The target was a bacterial toxin of the RelE/ParE family, part of a type II toxin-antitoxin system. The site was a face of β-strands with flanking helices and loops, and the binder was a 121-residue nanobody. All statements about binding were inferred from predicted structures, and nothing was measured.

Target sequence: MSGRYRIFETSQFLEKLEHQGFKGRKEKIKLKLAEYVYPQLKEEPHYGLNIKKLHGKYNEVWRYRIGDWRFFYSIDEKEKILSMLTVKERGESY

Starting binder: EVQLLESGGGLVQPGGSLRLSCAASGFTSRVYEDSWVRQAPGKGPEWVSGILGYNGFKYYADSVKGRFTISRDNSKNTLYLQMNSLRAEDTAVYYCARDQPVVDYGRSDYRGQGTLVTVSS

Predicted starting complex, target first:
Amino acid sequence: MSGRYRIFETSQFLEKLEHQGFKGRKEKIKLKLAEYVYPQLKEEPHYGLNIKKLHGKYNEVWRYRIGDWRFFYSIDEKEKILSMLTVKERGESY
Amino acid sequence: EVQLLESGGGLVQPGGSLRLSCAASGFTSRVYEDSWVRQAPGKGPEWVSGILGYNGFKYYADSVKGRFTISRDNSKNTLYLQMNSLRAEDTAVYYCARDQPVVDYGRSDYRGQGTLVTVSS
Repeated sequence: MSGRYRIFETSQFLEKLEHQGFKGRKEKIKLKLAEYVYPQLKEEPHYGLNIKKLHGKYNEVWRYRIGDWRFFYSIDEKEKILSMLTVKERGESY
Repeated sequence: EVQLLESGGGLVQPGGSLRLSCAASGFTSRVYEDSWVRQAPGKGPEWVSGILGYNGFKYYADSVKGRFTISRDNSKNTLYLQMNSLRAEDTAVYYCARDQPVVDYGRSDYRGQGTLVTVSS
């Protein structure tokens, strides 16, 4: 099923998945991305109960929340591409 | 043909500055990520910095935050890395790389030959 947007995983996003904090959980995170995050974002990345546009910069950074994970992305509307910027786990920083 | 060409490396004292350049040619996509990766003698590659071409969003490894600045001149199709407050541990061959959206889960399909930066007293 083809969506309206394509996903581009940035070097920072990939580096975060390969490094401490997420290395041992990379496969679990990839499963969540494939089953839940990417199907939703490919169809509609601006609206959803788990989607928020961040303050201070118009349309530059968006956040997708699922469980304890927060995914940050930007949108190129002309090319219909989402760039995944980074991932954070709620509570790990606290 | 797609090409990336690094320049600007050299010998510099600790605390000094250097600006690296990476000229790109043969690319046609508007959406891409440019990045710098370095490899110190006897070590594996280390990601340094990246920039999204379409919106200019920049990001840095913790080891270089506050000292290095990535930038891009779209009119010249050239990527830069301004390196300030250089330290001996910044000694490495620096490579630029470009990734495009048709490559899922990849860091880079393209990289240059590298430019050597030596930070020594």

Numbering ran sequentially along each chain, without an antibody scheme, and every swap was in the binder. At the start, the binder's CDR1 loop reached target F8, T10, S11 and the acidic D76 and E79. CDR2 lay near target S74, S83 and L85, while CDR3 touched target F8, E9, L14 and I81. Framework W47 rested on target S11, Q12 and E15. Each candidate was compared with the incumbent, the best design so far.

The first candidate was L52→V, at a CDR2 leucine resting against target T10. After this swap, the binder was predicted to bind far more loosely, and no reliable pose emerged. Valine is shorter and branches closer to the backbone, so it may have failed to fill the leucine's space.

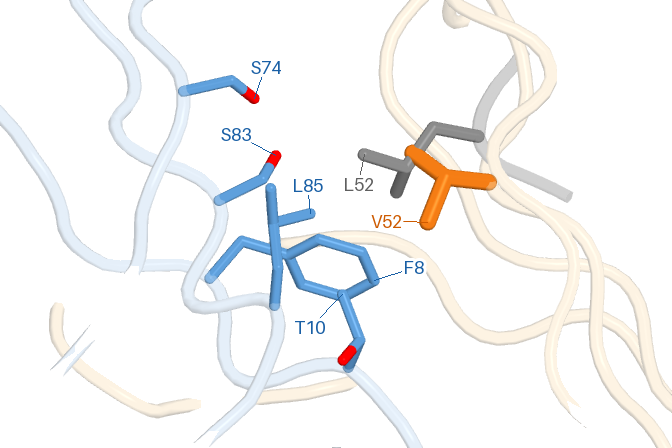
L52→V is shown near target F8, T10 and S83, with the old side chain gray, the new one orange and target residues blue. Each close-up shows one of several predicted models, with close polar atoms joined by dashes; the description keeps to bonds found in a majority of the models.

Y54→R replaced a CDR2 tyrosine that hydrogen-bonded to target S74 and S83 and lay against I75 and D76. This binder was expected to hold the target about as well as the incumbent, which stayed. The arginine found no lasting partner, suggesting that the tyrosine's hydrogen bonds were dispensable here.

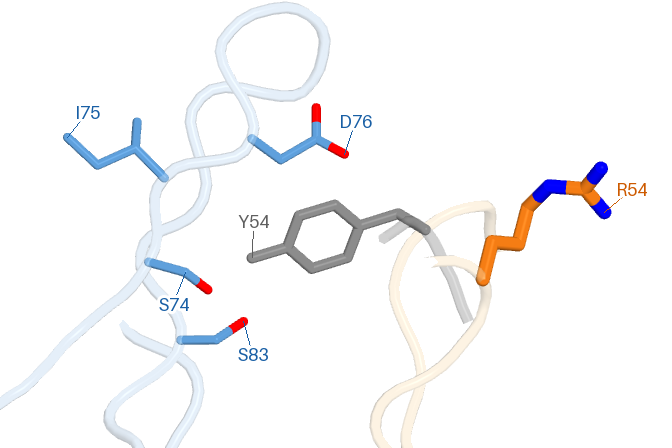
Y54→R is shown with target S74, I75, D76 and S83.

R107→G removed a CDR3 side chain that leaned on target L14. In this variant, modelled recognition was far poorer, and the binder could not be placed with confidence. Losing the long side chain may have cost contact, and glycine may also have loosened the loop.

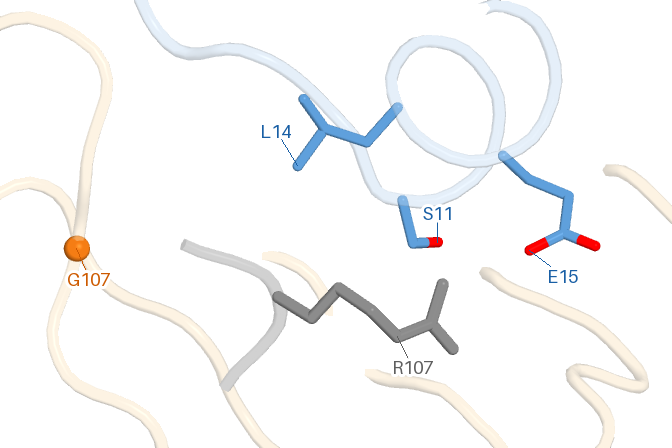
R107→G is laid onto the earlier pose beside target S11, L14 and E15.

Y105→E put an acid where a CDR3 tyrosine had touched target E9. With it in place, the binder roughly matched the incumbent in prediction and was not kept. The glutamate formed a salt bridge with target R6, and binder P101 and V103 made backbone hydrogen bonds to target E9 and I7. Lost bonds to target D76 and S74 may have offset those gains.

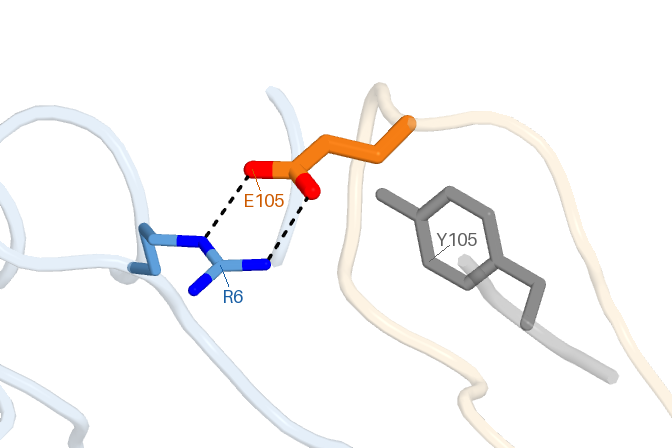
Y105→E is shown near target R6, with the old binder laid onto the new pose.

Next came L52→Q + Y54→H + Q100→M + Y105→N. The leucine had touched target T10, the tyrosines the target's S74 region and E9, and the glutamine had grazed target F8. After these swaps, the binder was predicted to bind about as before, and the incumbent stayed. Binder Q52 hydrogen-bonded to target S83, H54 met target D76, and N105 met target I7 and Y38. Individual gains and losses could have cancelled.

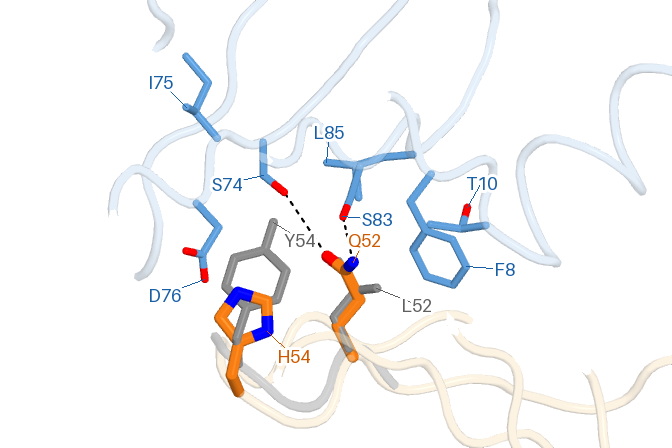
L52→Q + Y54→H are shown among target T10, S74, D76 and S83.

Y32→L + E33→A + F57→Y + V102→I involved all three loops. Binder E33 had hydrogen-bonded to the side chain and backbone of target S11, F57 had covered target V61 and L85, and the other two had only brushed the target. This combination was expected to bind more loosely, and its pose was uncertain. Removing the glutamate's hydrogen bonds was a plausible cause, though not an isolated one.

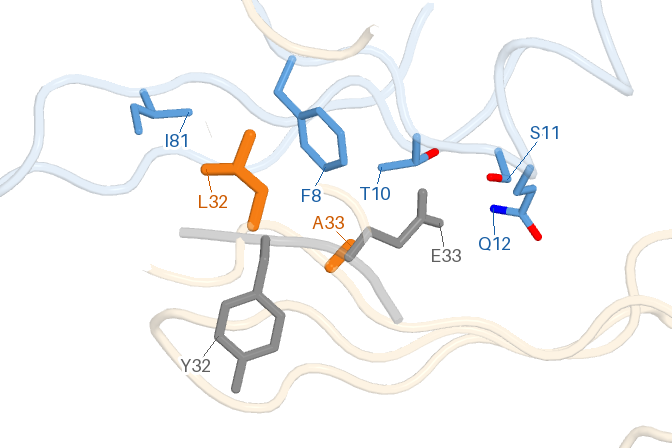
E33→A + Y32→L are shown with target F8, T10, S11 and I81.

V31→R changed a CDR1 valine nestled against target D76, E79 and I81. In this variant, predicted recognition was better, and it became the incumbent. Despite the nearby acids, the arginine made no persistent contact. Instead, neighbouring binder Y32 settled onto target F8 and I81 and hydrogen-bonded to target D76, so the benefit was probably indirect.

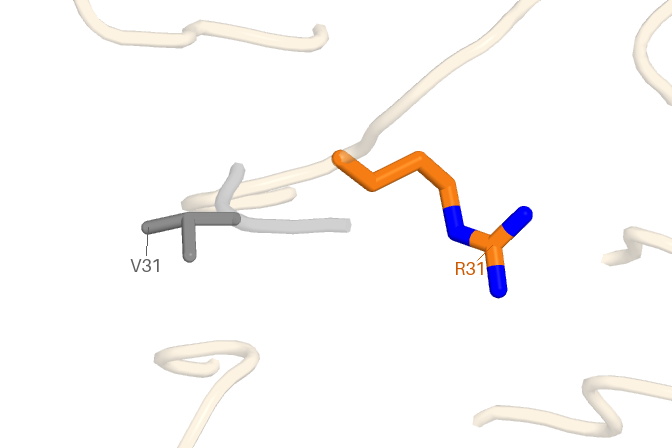
V31→R is shown with the old binder laid onto the new pose and no target residue near enough to draw.

Y105→W enlarged a ring that now only grazed target I7. With tryptophan in place, the binder was predicted to underperform the incumbent. The new ring found no stable contact, and binder R107 lost its hydrogen bond to the backbone of target E9. The extra bulk may have disturbed CDR3.

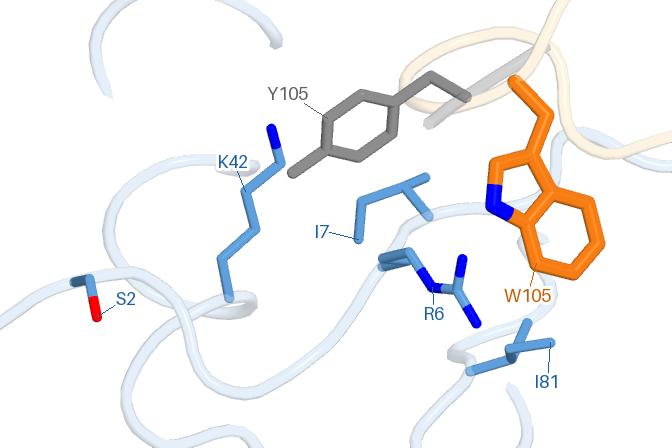
Y105→W is shown near target R6, I7 and K42.

E33→N altered the CDR1 glutamate that held target S11 and lay against F8 and T10. After this swap alone, computed binding was far looser, with no dependable pose. Asparagine can also hydrogen-bond, but it is shorter and neutral, so the position apparently needed glutamate's reach, its charge, or both.

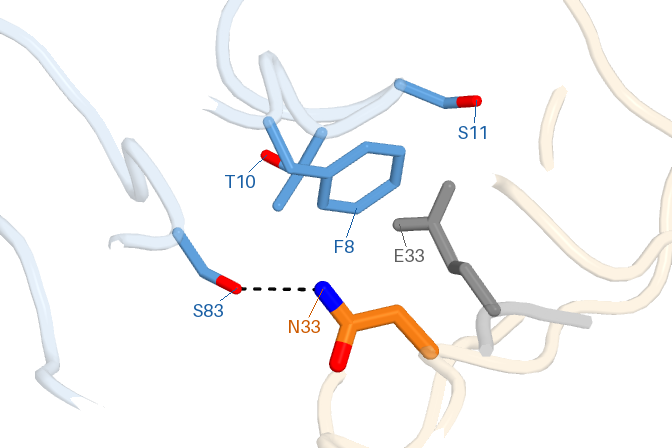
E33→N is shown with target F8, T10, S11 and S83.

R30→H + Y32→F + Y59→Q + R107→T replaced, in order, a salt-bridge partner of target E79, a hydroxyl bonded to target D76, a ring on target T10 and Q12, and the arginine bonded to target E9. This binder was expected to bind far more loosely and had no trustworthy pose. Several polar contacts were at stake together, so no single swap could be blamed.

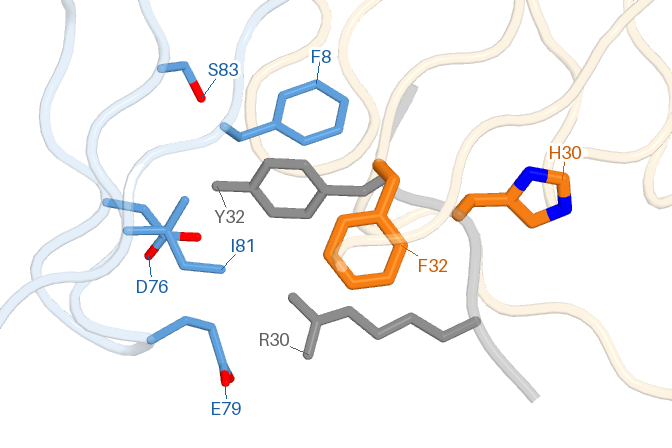
Y32→F + R30→H are laid onto the earlier pose near target F8, D76 and E79.

R107→F exchanged the arginine that lay on target F8 and L14 and bonded to the backbone of E9. In this variant, modelled recognition was poorer. The phenylalanine kept no regular contact with the target. Together with the glycine result, this suggested that bulk alone could not replace a long, flexible, charged hydrogen-bond donor.

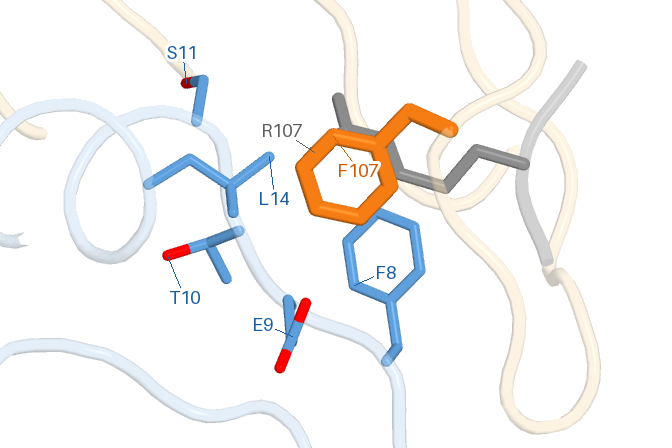
R107→F is shown beside target F8, E9 and L14.

Y32→A + E33→R + L52→G + Y59→F changed residues gathered around target F8, T10 and S11, with the leucine now touching target F8 and S83. With these in place, the binder fell far below the incumbent in prediction, and its placement was unresolved. Stripping two side chains from target F8 and reversing the charge beside S11 could each have contributed.

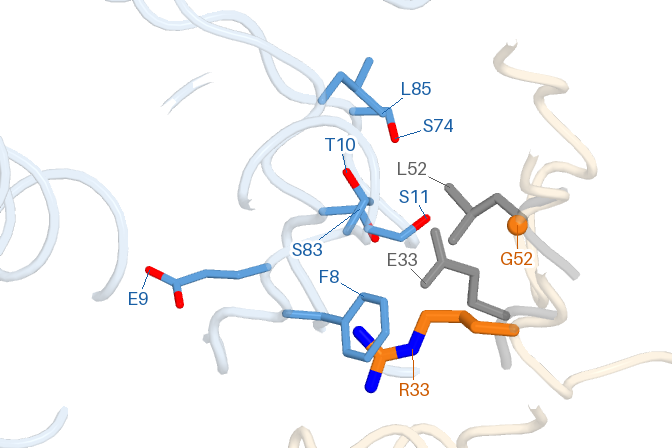
E33→R + L52→G are laid onto the earlier pose near target F8, S11 and S83.

R30→S + Y32→W + E33→T + V102→I altered the CDR1 partners of target E79, F8 and S11, plus a valine that skimmed target R6. After these swaps, binding was predicted to be far looser, with no credible pose. The causes could not be separated, but every candidate lacking binder E33 had fared poorly.

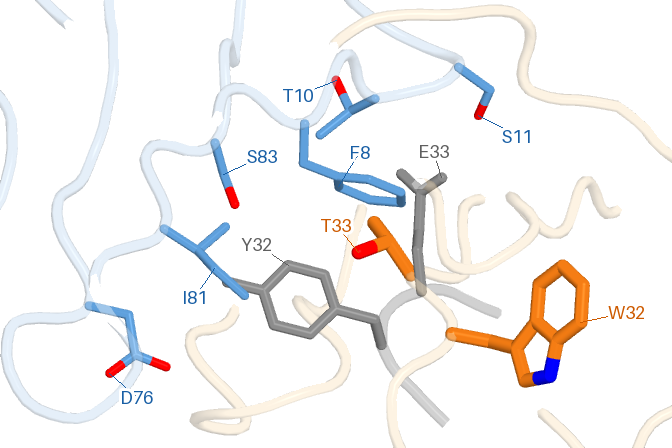
E33→T + Y32→W are shown with target F8, S11, D76 and I81.

R30→K + S35→N + L52→I + R107→L changed the arginines at target E79 and E9, a serine just reaching target S11, and the leucine on target F8. This binder was expected to hold the target far more loosely and could not be reliably placed. Isoleucine shares valine's early branching, and leucine cannot supply arginine's side-chain hydrogen bond, so either might have mattered.

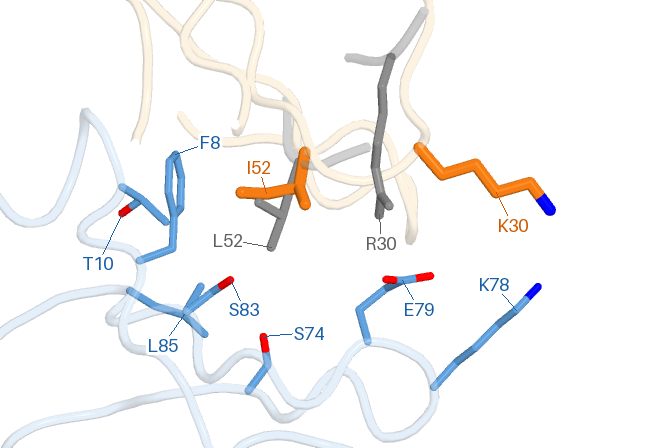
L52→I + R30→K are laid onto the earlier pose near target F8, E79 and S83.

D99→Q replaced a CDR3 aspartate lying against target F8. In this variant, predicted recognition was better, and the swap joined V31→R in the incumbent. The glutamine touched the same ring, so the contacts did not explain the gain. Possibly a neutral amide was easier than a charge to bury beside an aromatic face.

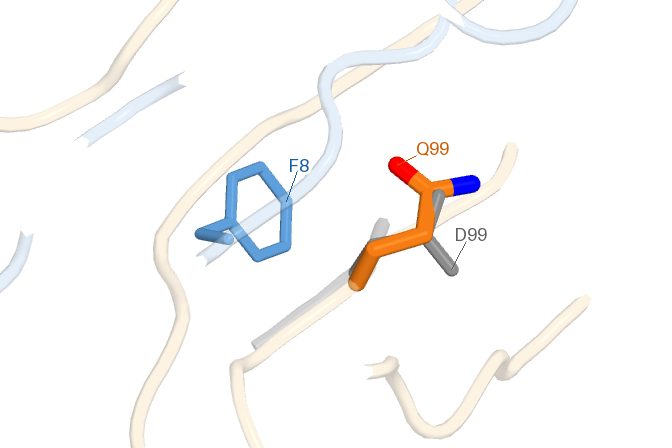
D99→Q is shown beside target F8.

Y54→N shortened the tyrosine that hydrogen-bonded to target S74 and the backbone of I75 while resting on I75 and D76. With asparagine in place, the binder was computed to underperform the incumbent. The new residue touched only target D76, although binder N55 regained a bond to target S74. Since arginine had been tolerated in an earlier background, size may have mattered more than any particular bond.

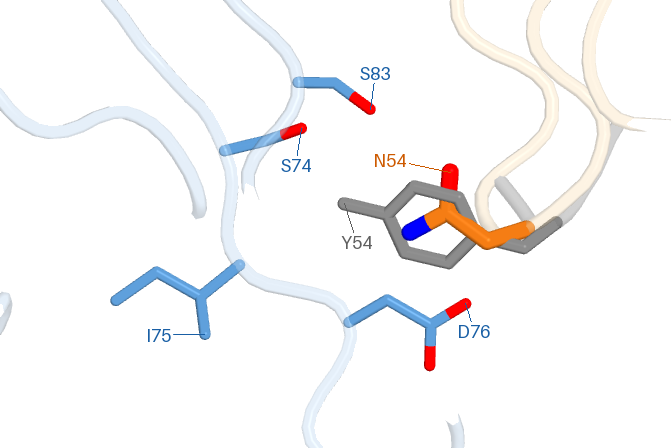
Y54→N is shown with target S74, I75, D76 and S83.

Q100→G + P101→G + V102→W + Y105→E rewrote much of CDR3. The proline had rested on target F8 and I81 and the tyrosine on target I7 and Y38, while the other two made only glancing contact. After these swaps, the binder was predicted to bind more tightly, and all four entered the incumbent.

The pose shifted. Binder G101 and V103 made backbone-to-backbone hydrogen bonds with target E9 and I7, W102 spread over target R6, I7, F8 and I81, and E105 formed a salt bridge with target R6. Binder Q99 left target F8. The glycines may have let the loop lie along the target strand while tryptophan covered its side chains. Y105→E alone had earlier brought similar bonds without a gain, so the credit went to the combination.

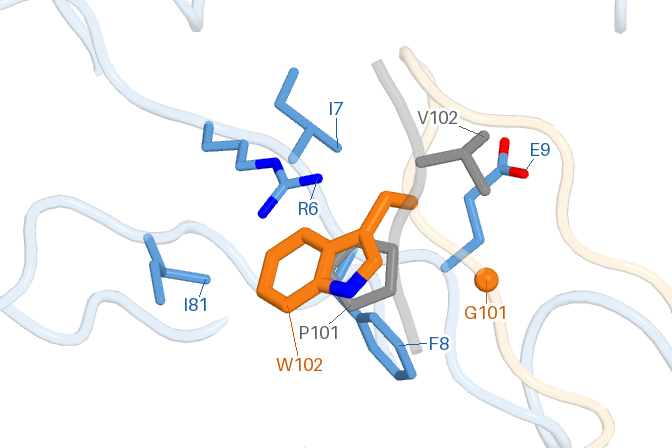
P101→G + V102→W are shown with target R6, I7, F8, E9 and I81, the old binder laid onto the new pose.

S29→F enlarged a CDR1 serine that had no consistent target contact. This binder was expected to bind far more loosely than the incumbent. The phenylalanine found no partner either, yet binder W47 lost its hydrogen bond to target S11 and its contact with E15, and binder L52 left target S83. The ring may have reshaped CDR1 and changed how the binder sat.

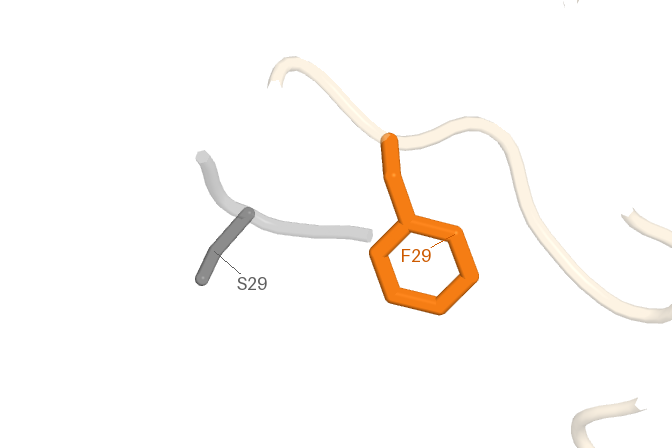
S29→F is shown with the old binder laid onto the new pose and no target residue within drawing range.

S35→M lengthened the serine at the fringe of target S11. In this variant, modelled recognition was far poorer. The methionine still only grazed that residue, but binder D104 traded its salt bridge with target R6 for one with K42, and binder Y59 left target T10. There was perhaps little room for a larger side chain.

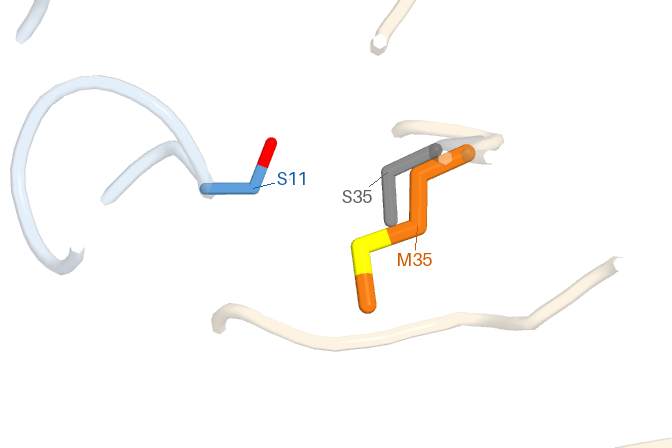
S35→M is shown beside target S11.

The best design overall carried V31→R + D99→Q + Q100→G + P101→G + V102→W + Y105→E. It was predicted to bind far better than the start, and its interface was modelled with confidence.

Final binder: EVQLLESGGGLVQPGGSLRLSCAASGFTSRRYEDSWVRQAPGKGPEWVSGILGYNGFKYYADSVKGRFTISRDNSKNTLYLQMNSLRAEDTAVYYCARQGGWVDEGRSDYRGQGTLVTVSS

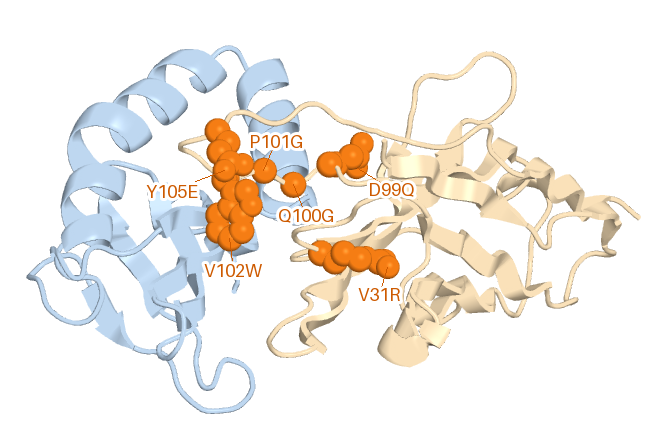
The whole final complex is shown with the target pale blue, the binder pale orange and the side chains that differ from the start as orange spheres.

The predictions favored a binder that surrounded target F8 and held target S11. Binder Y32, L52 and W102 supplied aromatic and aliphatic surfaces for the ring, while E33 and W47 hydrogen-bonded to the serine. In CDR2, the rings of Y54, F57 and Y59 covered the adjoining surface. The favored CDR3, judged as a package, had glycines at 100 and 101, a backbone paired with target I7 and E9, and acids at 104 and 105 facing target R6. Binder R31 and Q99 each helped, though neither held a steady contact in the final complex.

The predictions argued against replacing binder E33, putting a β-branched residue at 52, shrinking Y54 to asparagine, placing tryptophan at 105, or enlarging the serines at 29 and 35. They also favored keeping binder R107, although it was tested only before the pose shifted. Positions with little or no target contact were not automatically free to change.